# Reading a nanobody interface on a head-tail connector protein

The surface covered here is a largely helical face of an Enterococcus head-tail connector protein, with adjoining loops. It mixes aromatic and aliphatic side chains with polar and charged ones. The binder is a nanobody (VHH), numbered sequentially along its chain rather than by an antibody scheme.

Target: MTIEELKNYLRIDTKSDDSLLEMLRLSAEAYILGAVDNQEQAKLDARFKLAVALLVGSWYESRSNESASTSEIPFGVQSIITQLRGV

Starting nanobody: DVQLVESGGGVVQPGGSLRLSCVASGYTSGILGMGWYRQAPGKEREKVAHIFYRNLTRYADSAKGRFTISRDESKNTVYLQMNSLRPEDTAAYYCRAIVVAEDRTYWGQGTLVTVSS

The predicted pose of the binder on its target:
Amino acid sequence: MTIEELKNYLRIDTKSDDSLLEMLRLSAEAYILGAVDNQEQAKLDARFKLAVALLVGSWYESRSNESASTSEIPFGVQSIITQLRGV
Amino acid sequence: DVQLVESGGGVVQPGGSLRLSCVASGYTSGILGMGWYRQAPGKEREKVAHIFYRNLTRYADSAKGRFTISRDESKNTVYLQMNSLRPEDTAAYYCRAIVVAEDRTYWGQGTLVTVSS
Repeated sequence: MTIEELKNYLRIDTKSDDSLLEMLRLSAEAYILGAVDNQEQAKLDARFKLAVALLVGSWYESRSNESASTSEIPFGVQSIITQLRGV
Repeated sequence: DVQLVESGGGVVQPGGSLRLSCVASGYTSGILGMGWYRQAPGKEREKVAHIFYRNLTRYADSAKGRFTISRDESKNTVYLQMNSLRPEDTAAYYCRAIVVAEDRTYWGQGTLVTVSS
């Protein structure tokens, strides 16, 4: 997923958070792909982009609460990860 | 770019505990996640536990309930607390770092854990 695709999903029209958004995107990709066996096939699946966007969106919306040491991921992300393990 | 140094391995009896440490140095600002793999003799290297942004964790089924991964960001250090150790946990344990630009995976030299009576 490109940074521009991500910003469109999140309705972000400035460049001030681009570095943060890039870090969040890469972190979300690392987390999601760490759960799947066939990472190359998972990256091609349309649900992968959706899971990344949902996870980044959750983190971005709660960025002022970064002191929280543990957070749950959105249920939709967990469901997609389960589906991607079947590819 | 990134150097990883593991410590804390050793010999313990079944049911014992160990805490592994992995200190990262160098280009640590690019680290997306860190974790532990292990390799027993004659077996493939397998995932054990990883920690990501916002302290999200992922455990292998063999580690759940017995091992806890944590980190101290101020020291660029990740810990693996291993409790209720069993002989099947005997392996070389390797720290791994996932870094920005992703073509690169960084590994430590490993620390040996032996669980025997």

All structures and binding outcomes come from computation, not measurement. Each variant is made from the running best, initially the starting nanobody, and compared with it.

## 1. N55G

The binder's Asn55, in CDR2, rests against the target's Ser69. With glycine there, the predicted hold is far looser, and no reliable binding pose emerges. Glycine removes the side chain and frees the backbone, either of which could unsettle the loop.

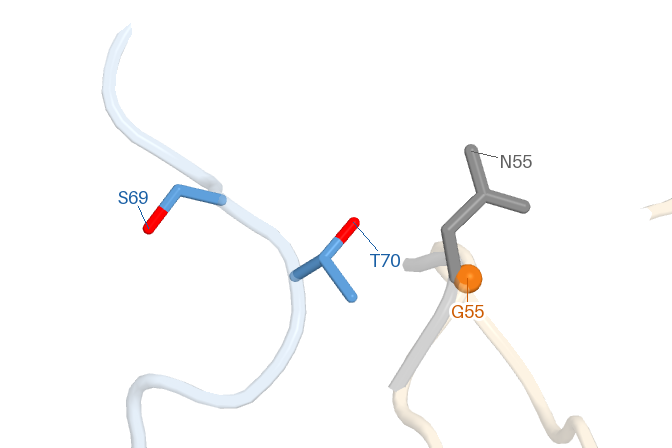
N55G near target Ser69 and Thr70, with old side chains gray, new ones orange and target residues blue in all close-ups. Here and below, any dashes link polar atoms that lie close in one sampled model; the text goes by what most predictions agree on, which may be fewer bonds.

## 2. F52L and L56I

In CDR2, Phe52 lies against the target's Ala30 and Tyr31, and Leu56 against its Tyr31, Trp59 and Ile73. With both changes, the predicted verdict is severe impairment, and the model cannot place the binder confidently. Losing a ring or branching nearer the backbone could each spoil the hydrophobic fit.

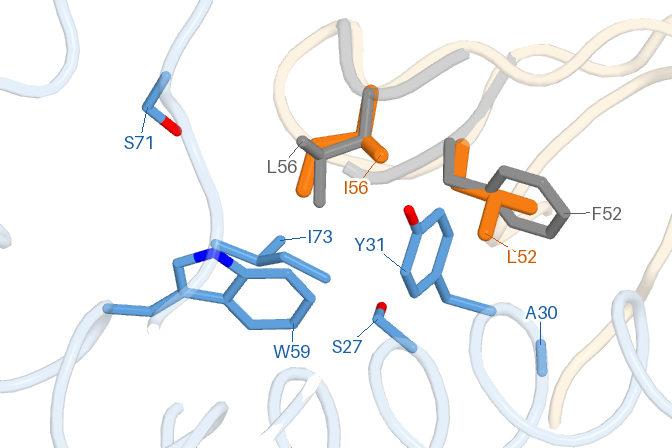
F52L and L56I, overlaid on the earlier pose, near target Ala30, Tyr31, Trp59 and Ile73.

## 3. F52Y and A101R

The binder's Phe52 contacts the target's Ala30 and Tyr31, while Ala101 in CDR3 has no consistent partner. The binding outlook is likely strongly positive, and this becomes the running best.

Tyr52 keeps the same partners while adding a hydroxyl, and Arg101 makes no lasting contact. The contacts do not explain the gain, and neither change can be credited alone.

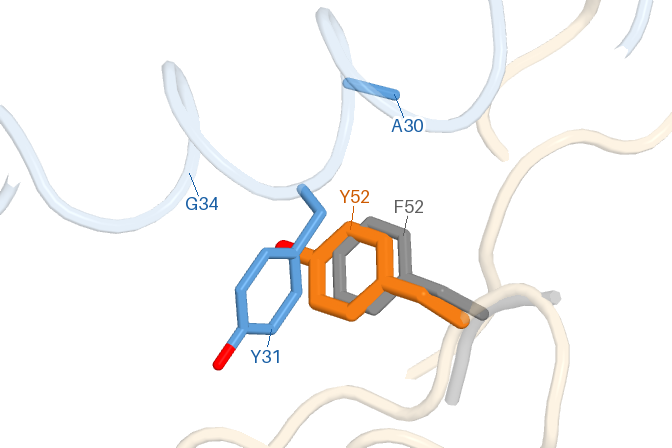
F52Y beside target Ala30, Tyr31 and Gly34.

## 4. L32N

Leu32 in CDR1 touches the target's Leu26 and Ala30. The binder bearing L32N is predicted to outperform the running best, and replaces it.

Asn32 lies against the target's Leu26 and Ser27, hydrogen bonding to the serine. In CDR3, Val100 gains contact with the target's Glu29 and Ala30, and Arg101 forms a salt bridge with its Glu22. A compact amide may suit this partly polar spot while letting CDR3 settle closer.

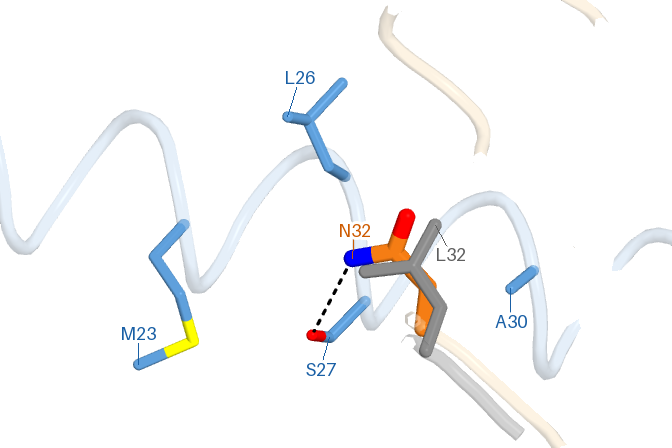
L32N beside target Leu26, Ser27 and Ala30.

## 5. L56M and I98R

The binder's Leu56 nestles among the target's Tyr31, Trp59, Ser71 and Ile73, while Ile98 in CDR3 grazes its Ala30. Following these changes, the modelled complex is less stable.

Met56 loses the Ser71 contact, Arg98 approaches the target's Lys43, and Asn32 loses its hydrogen bond. Repulsion between the two positive charges is plausible, although methionine may contribute.

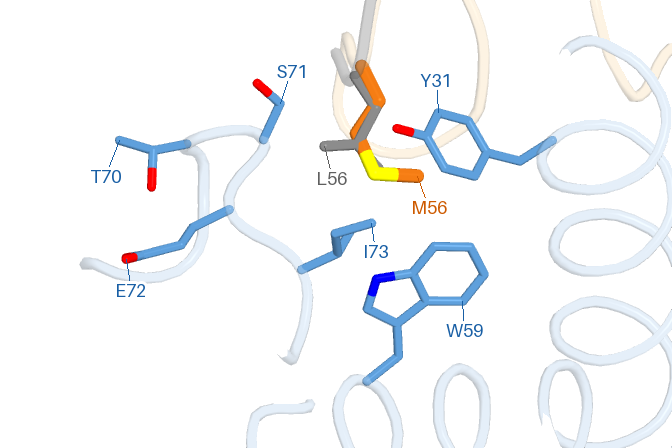
L56M among target Tyr31, Trp59, Ser71 and Ile73.

## 6. I98V

The binder's Ile98 only brushes the target's Ala30. With valine, the predicted hold is neither firmer nor looser, so isoleucine stays.

Val98 makes the same marginal contact, suggesting that the extra carbon does little. Asn32 loses its hydrogen bond to the target's Ser27, so that bond appears dispensable.

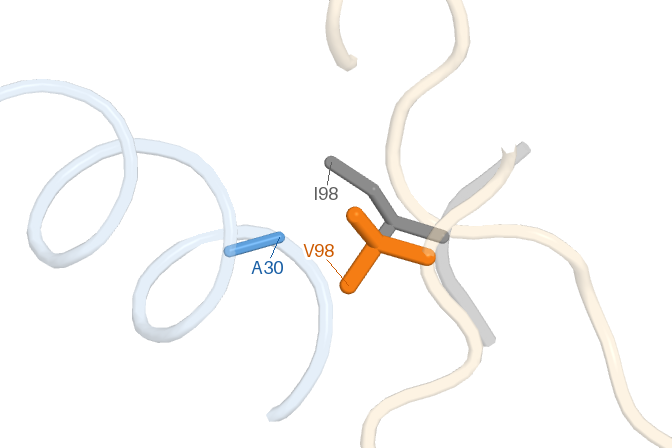
I98V near target Ala30.

## 7. R54D

Arg54 in CDR2 leans on the target's Trp59 and hydrogen bonds to the backbone of Trp59 and Ser62, and to the serine side chain. If R54D is introduced, the predicted verdict is severe impairment, with no dependable pose. Aspartate is short and negative, and probably cannot replace a long hydrogen-bond donor.

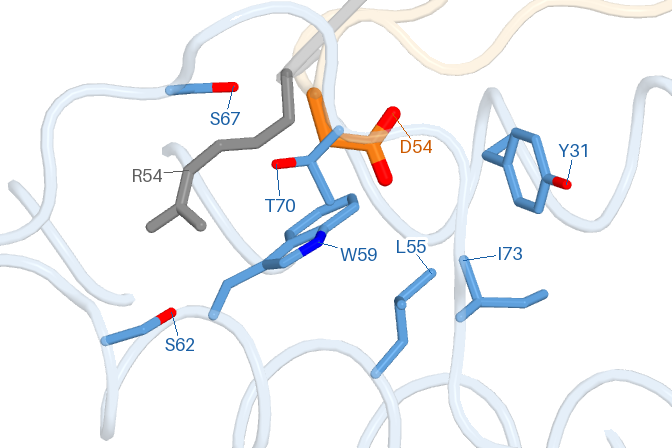
R54D, overlaid on the earlier pose, near target Trp59 and Ser62.

## 8. Y53W and R101K

Tyr53 in CDR2 spans the target's Met23, Leu24, Ser27 and Trp59. The binder's Arg101 pairs with target Glu22 and touches Leu26. The binding outlook is likely strongly negative.

Trp53 loses Met23, while Lys101 loses the salt bridge and only skims Leu26. Both the larger ring and the smaller charged group may fit poorly, so conservative changes can still be costly.

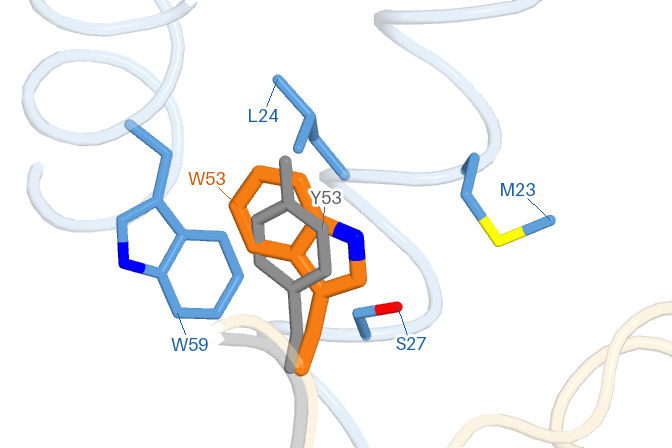
Y53W among target Met23, Leu24, Ser27 and Trp59.

## 9. Y52F and Y53R

The binder's Tyr52 covers target Ala30 and Tyr31, and Tyr53 covers Met23, Leu24, Ser27 and Trp59. This variant is predicted to fall far below the running best, and its placement is uncertain. Arginine brings charge to a mostly nonpolar patch, though the missing hydroxyl at 52 could also matter.

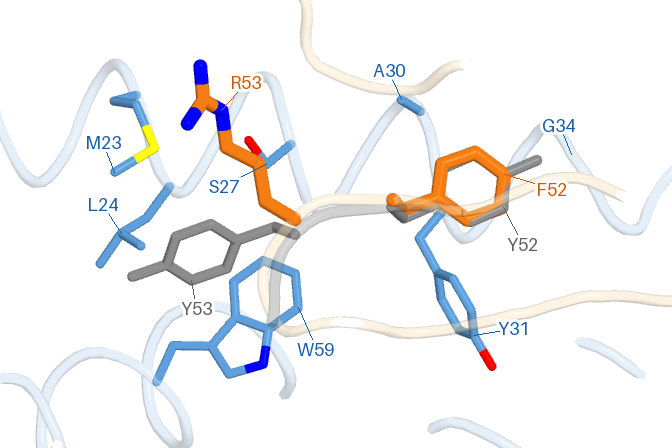
Y52F and Y53R, overlaid on the earlier pose, near target Met23, Leu24, Tyr31 and Trp59.

## 10. L56N and R101P

The binder's Leu56 sits in the target's Tyr31, Trp59 and Ile73 cluster, and Arg101 pairs with its Glu22. Following these changes, the modelled complex is much less stable, with no convincing pose. Asparagine is likely too polar for the cluster, while proline removes a charge and constrains CDR3. Their effects cannot be separated.

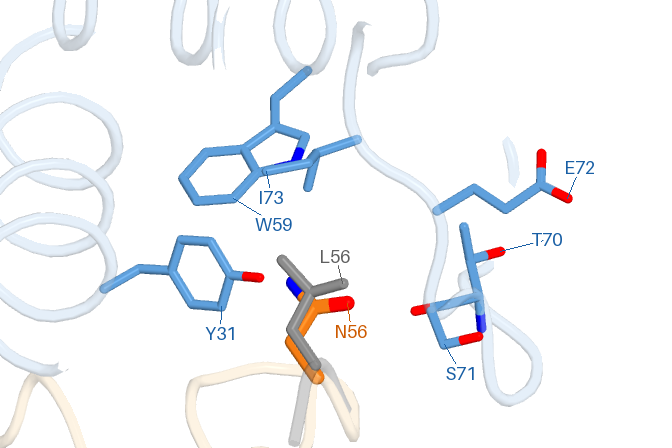
L56N, overlaid on the earlier pose, among target Tyr31, Trp59 and Ile73.

## 11. V100I

Val100 in CDR3 rests on the target's Leu26, Glu29 and Ala30. With isoleucine, the predicted hold is essentially unchanged, and valine stays.

Ile100 keeps all three partners, suggesting room for another carbon. Elsewhere, the binder's Asn32 disengages from target Ser27, and Leu56 from Ser71, without evident net cost.

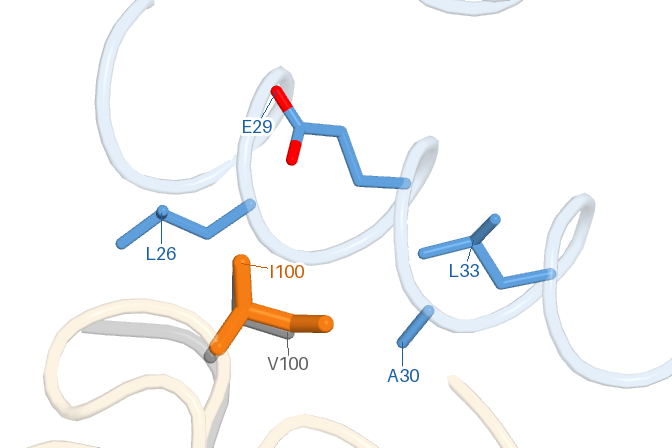
V100I against target Leu26, Glu29 and Ala30.

## 12. L56R and R58E

Leu56 occupies the target's hydrophobic cluster. Arg58, also in CDR2, touches the target's Tyr31 and Ala35, hydrogen bonding to the tyrosine's backbone and side chain. The predicted verdict on this pair is severe impairment, and no trustworthy pose results. Either burying a charge at 56 or reversing one at 58 could be responsible.

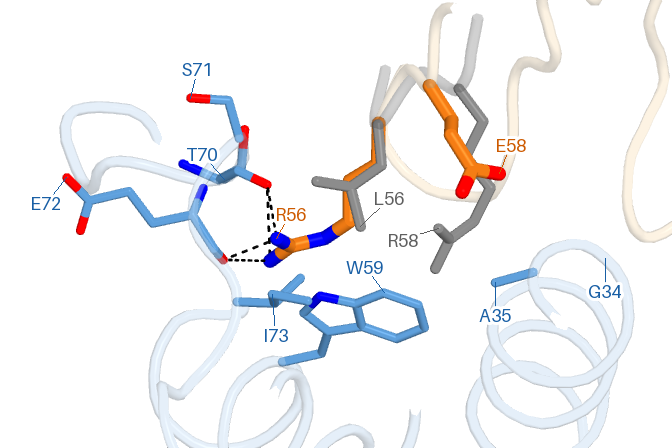
L56R and R58E near target Ala35, Trp59 and Ile73.

## 13. N32Q and Y53L

The binder's Asn32 touches target Leu26 and bonds to Ser27, while Tyr53 stretches from Met23 to Trp59. The binding outlook is likely strongly negative.

Gln32 keeps both neighbours without the bond, and Leu53 reaches only Leu24 and Ser27. The binder's Arg54 loses its bond to the Trp59 backbone, Arg101 leaves Leu26, and Asp103 nears the target's like-charged Glu40. A longer amide and a shorter hydrophobe may together shift the interface.

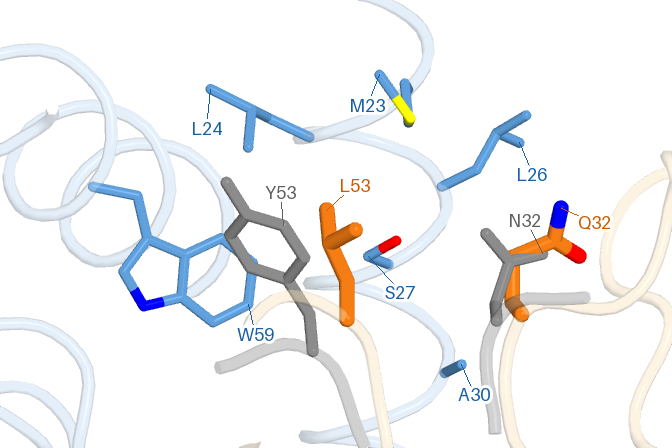
N32Q and Y53L near target Met23, Leu26, Ser27 and Trp59.

## 14. R58Y

The binder's Arg58 lies along target Tyr31 and Ala35, hydrogen bonding to the former. The binder bearing R58Y is predicted to underperform the running best by a wide margin.

Tyr58 finds no steady partner, and a new contact between Arg101 and the target's Glu22 does not compensate. A rigid ring may be unable to lie where arginine does.

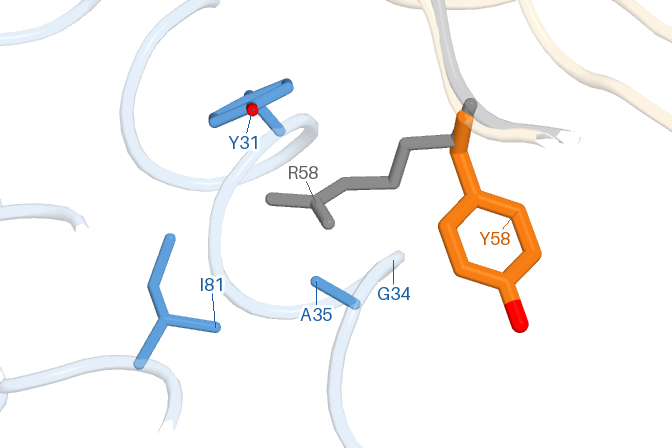
R58Y near target Tyr31, Gly34 and Ala35.

## 15. N32Y

Asn32 of CDR1 sits against the target's Leu26 and Ser27. Following N32Y, the modelled complex is much less stable.

Tyr32 additionally reaches target Met23 but lacks the hydrogen bond, and the binder's Arg101 comes off Leu26. The ring may crowd CDR3, so an added contact need not help.

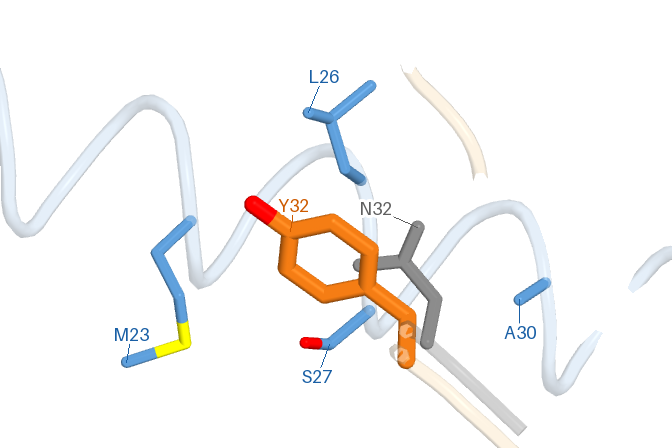
N32Y beside target Met23, Leu26 and Ser27.

## 16. Y52M and V100K

The binder's Tyr52 and Val100 both touch target Ala30, the former also meeting Tyr31 and the latter Leu26 and Glu29. With both changes, the predicted hold is far looser and the pose unresolved. Methionine lacks a flat ring, and lysine brings charge to a partly nonpolar spot. Either could be at fault.

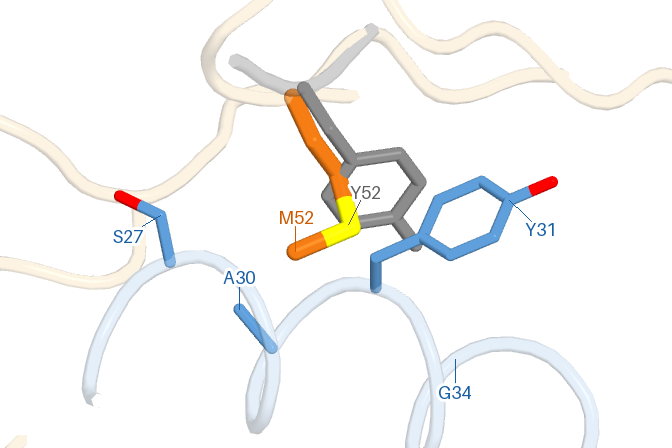
Y52M, overlaid on the earlier pose, near target Ala30 and Tyr31.

## 17. Y52P

Tyr52 of CDR2 lays its ring on the target's Ala30 and Tyr31. If proline is introduced, the predicted verdict is severe impairment, without a credible pose. Proline removes both the aromatic surface and a backbone hydrogen-bond donor, and may distort the loop.

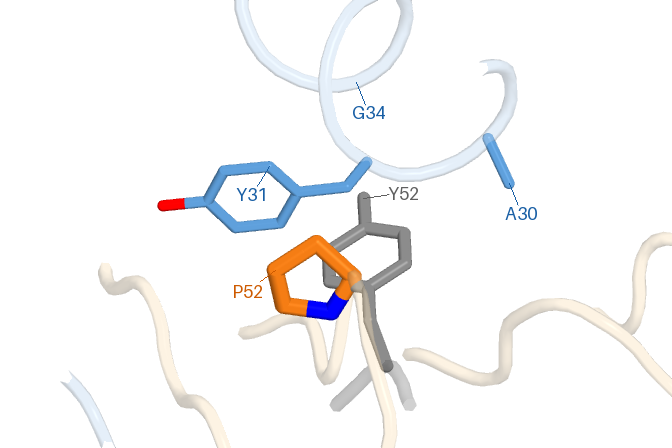
Y52P, overlaid on the earlier pose, near target Ala30, Tyr31 and Gly34.

## 18. R58L

The binder's Arg58 offers hydrogen bonds to target Tyr31 and nonpolar contact with Tyr31 and Ala35. The binding outlook for R58L is likely neutral, so arginine stays.

Leu58 loses the bonds but fits against the target's Tyr31, Gly34 and Ala35. Since tyrosine loses contact here, close aliphatic packing seems more important than charge.

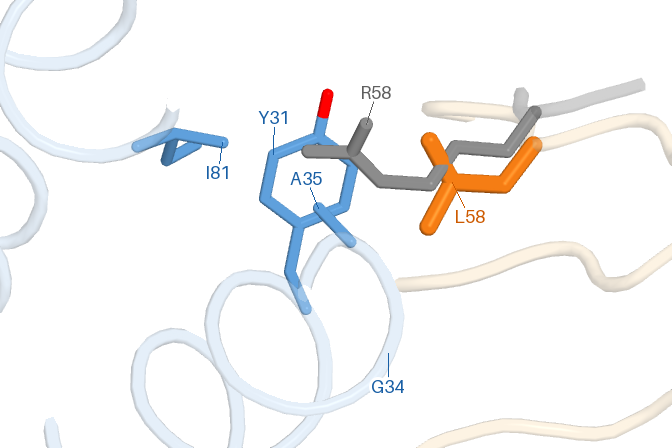
R58L against target Tyr31, Gly34 and Ala35.

## 19. N32G

The binder's Asn32 contacts target Leu26 and hydrogen bonds to Ser27. The binder bearing N32G is predicted to perform far below the running best.

Gly32 and Tyr53 both bond to Ser27 through their backbones. However, Tyr53 stops packing against that serine, and both position 32 and Arg101 leave the target's Leu26. A modest side chain probably supports the neighbouring loops in a way backbone bonds cannot.

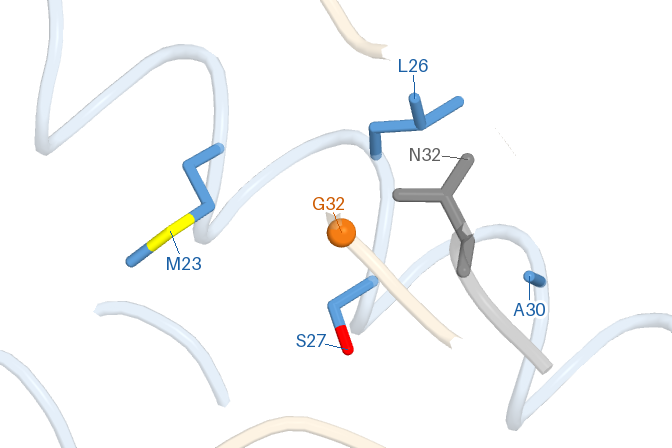
N32G near target Leu26, Ser27 and Ala30.

## What this target wants from a binder

The best design overall is variant 4, carrying F52Y, A101R and L32N. It is predicted to bind far better than the start, with a confidently modelled interface.

Final nanobody: DVQLVESGGGVVQPGGSLRLSCVASGYTSGINGMGWYRQAPGKEREKVAHIYYRNLTRYADSAKGRFTISRDESKNTVYLQMNSLRPEDTAAYYCRAIVVREDRTYWGQGTLVTVSS

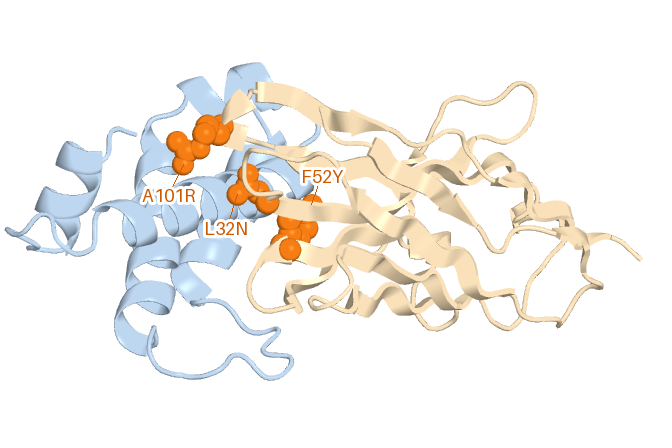
The final complex, with the target pale blue, the binder pale orange and side chains that differ from the start as orange spheres.

The predictions favor an interface built around CDR2: tyrosines at 52 and 53 against the target's Met23 to Tyr31 stretch, Arg54 donating hydrogen bonds to its Trp59 and Ser62, and Leu56 among its Tyr31, Trp59 and Ile73. The preferences at 53 and 56 rest only on paired changes. Position 55 favors asparagine over glycine, and 58 accepts arginine or leucine but not tyrosine.

In CDR1, the predictions favor compact, polar Asn32, apparently for its fit more than its hydrogen bond. In CDR3, valine or isoleucine serves at 98 and 100, and Arg101 reaches the target's Glu22. The binder's Asp103 also forms a salt bridge with target Lys43, and framework Lys47 bonds to the Gly34 backbone, though neither is tested.

The predictions argue against glycine or a bulky ring at 32, proline at 52 and aspartate at 54. Less certainly, they discourage polar or charged groups in the hydrophobic patches and positive charge near the target's Lys43.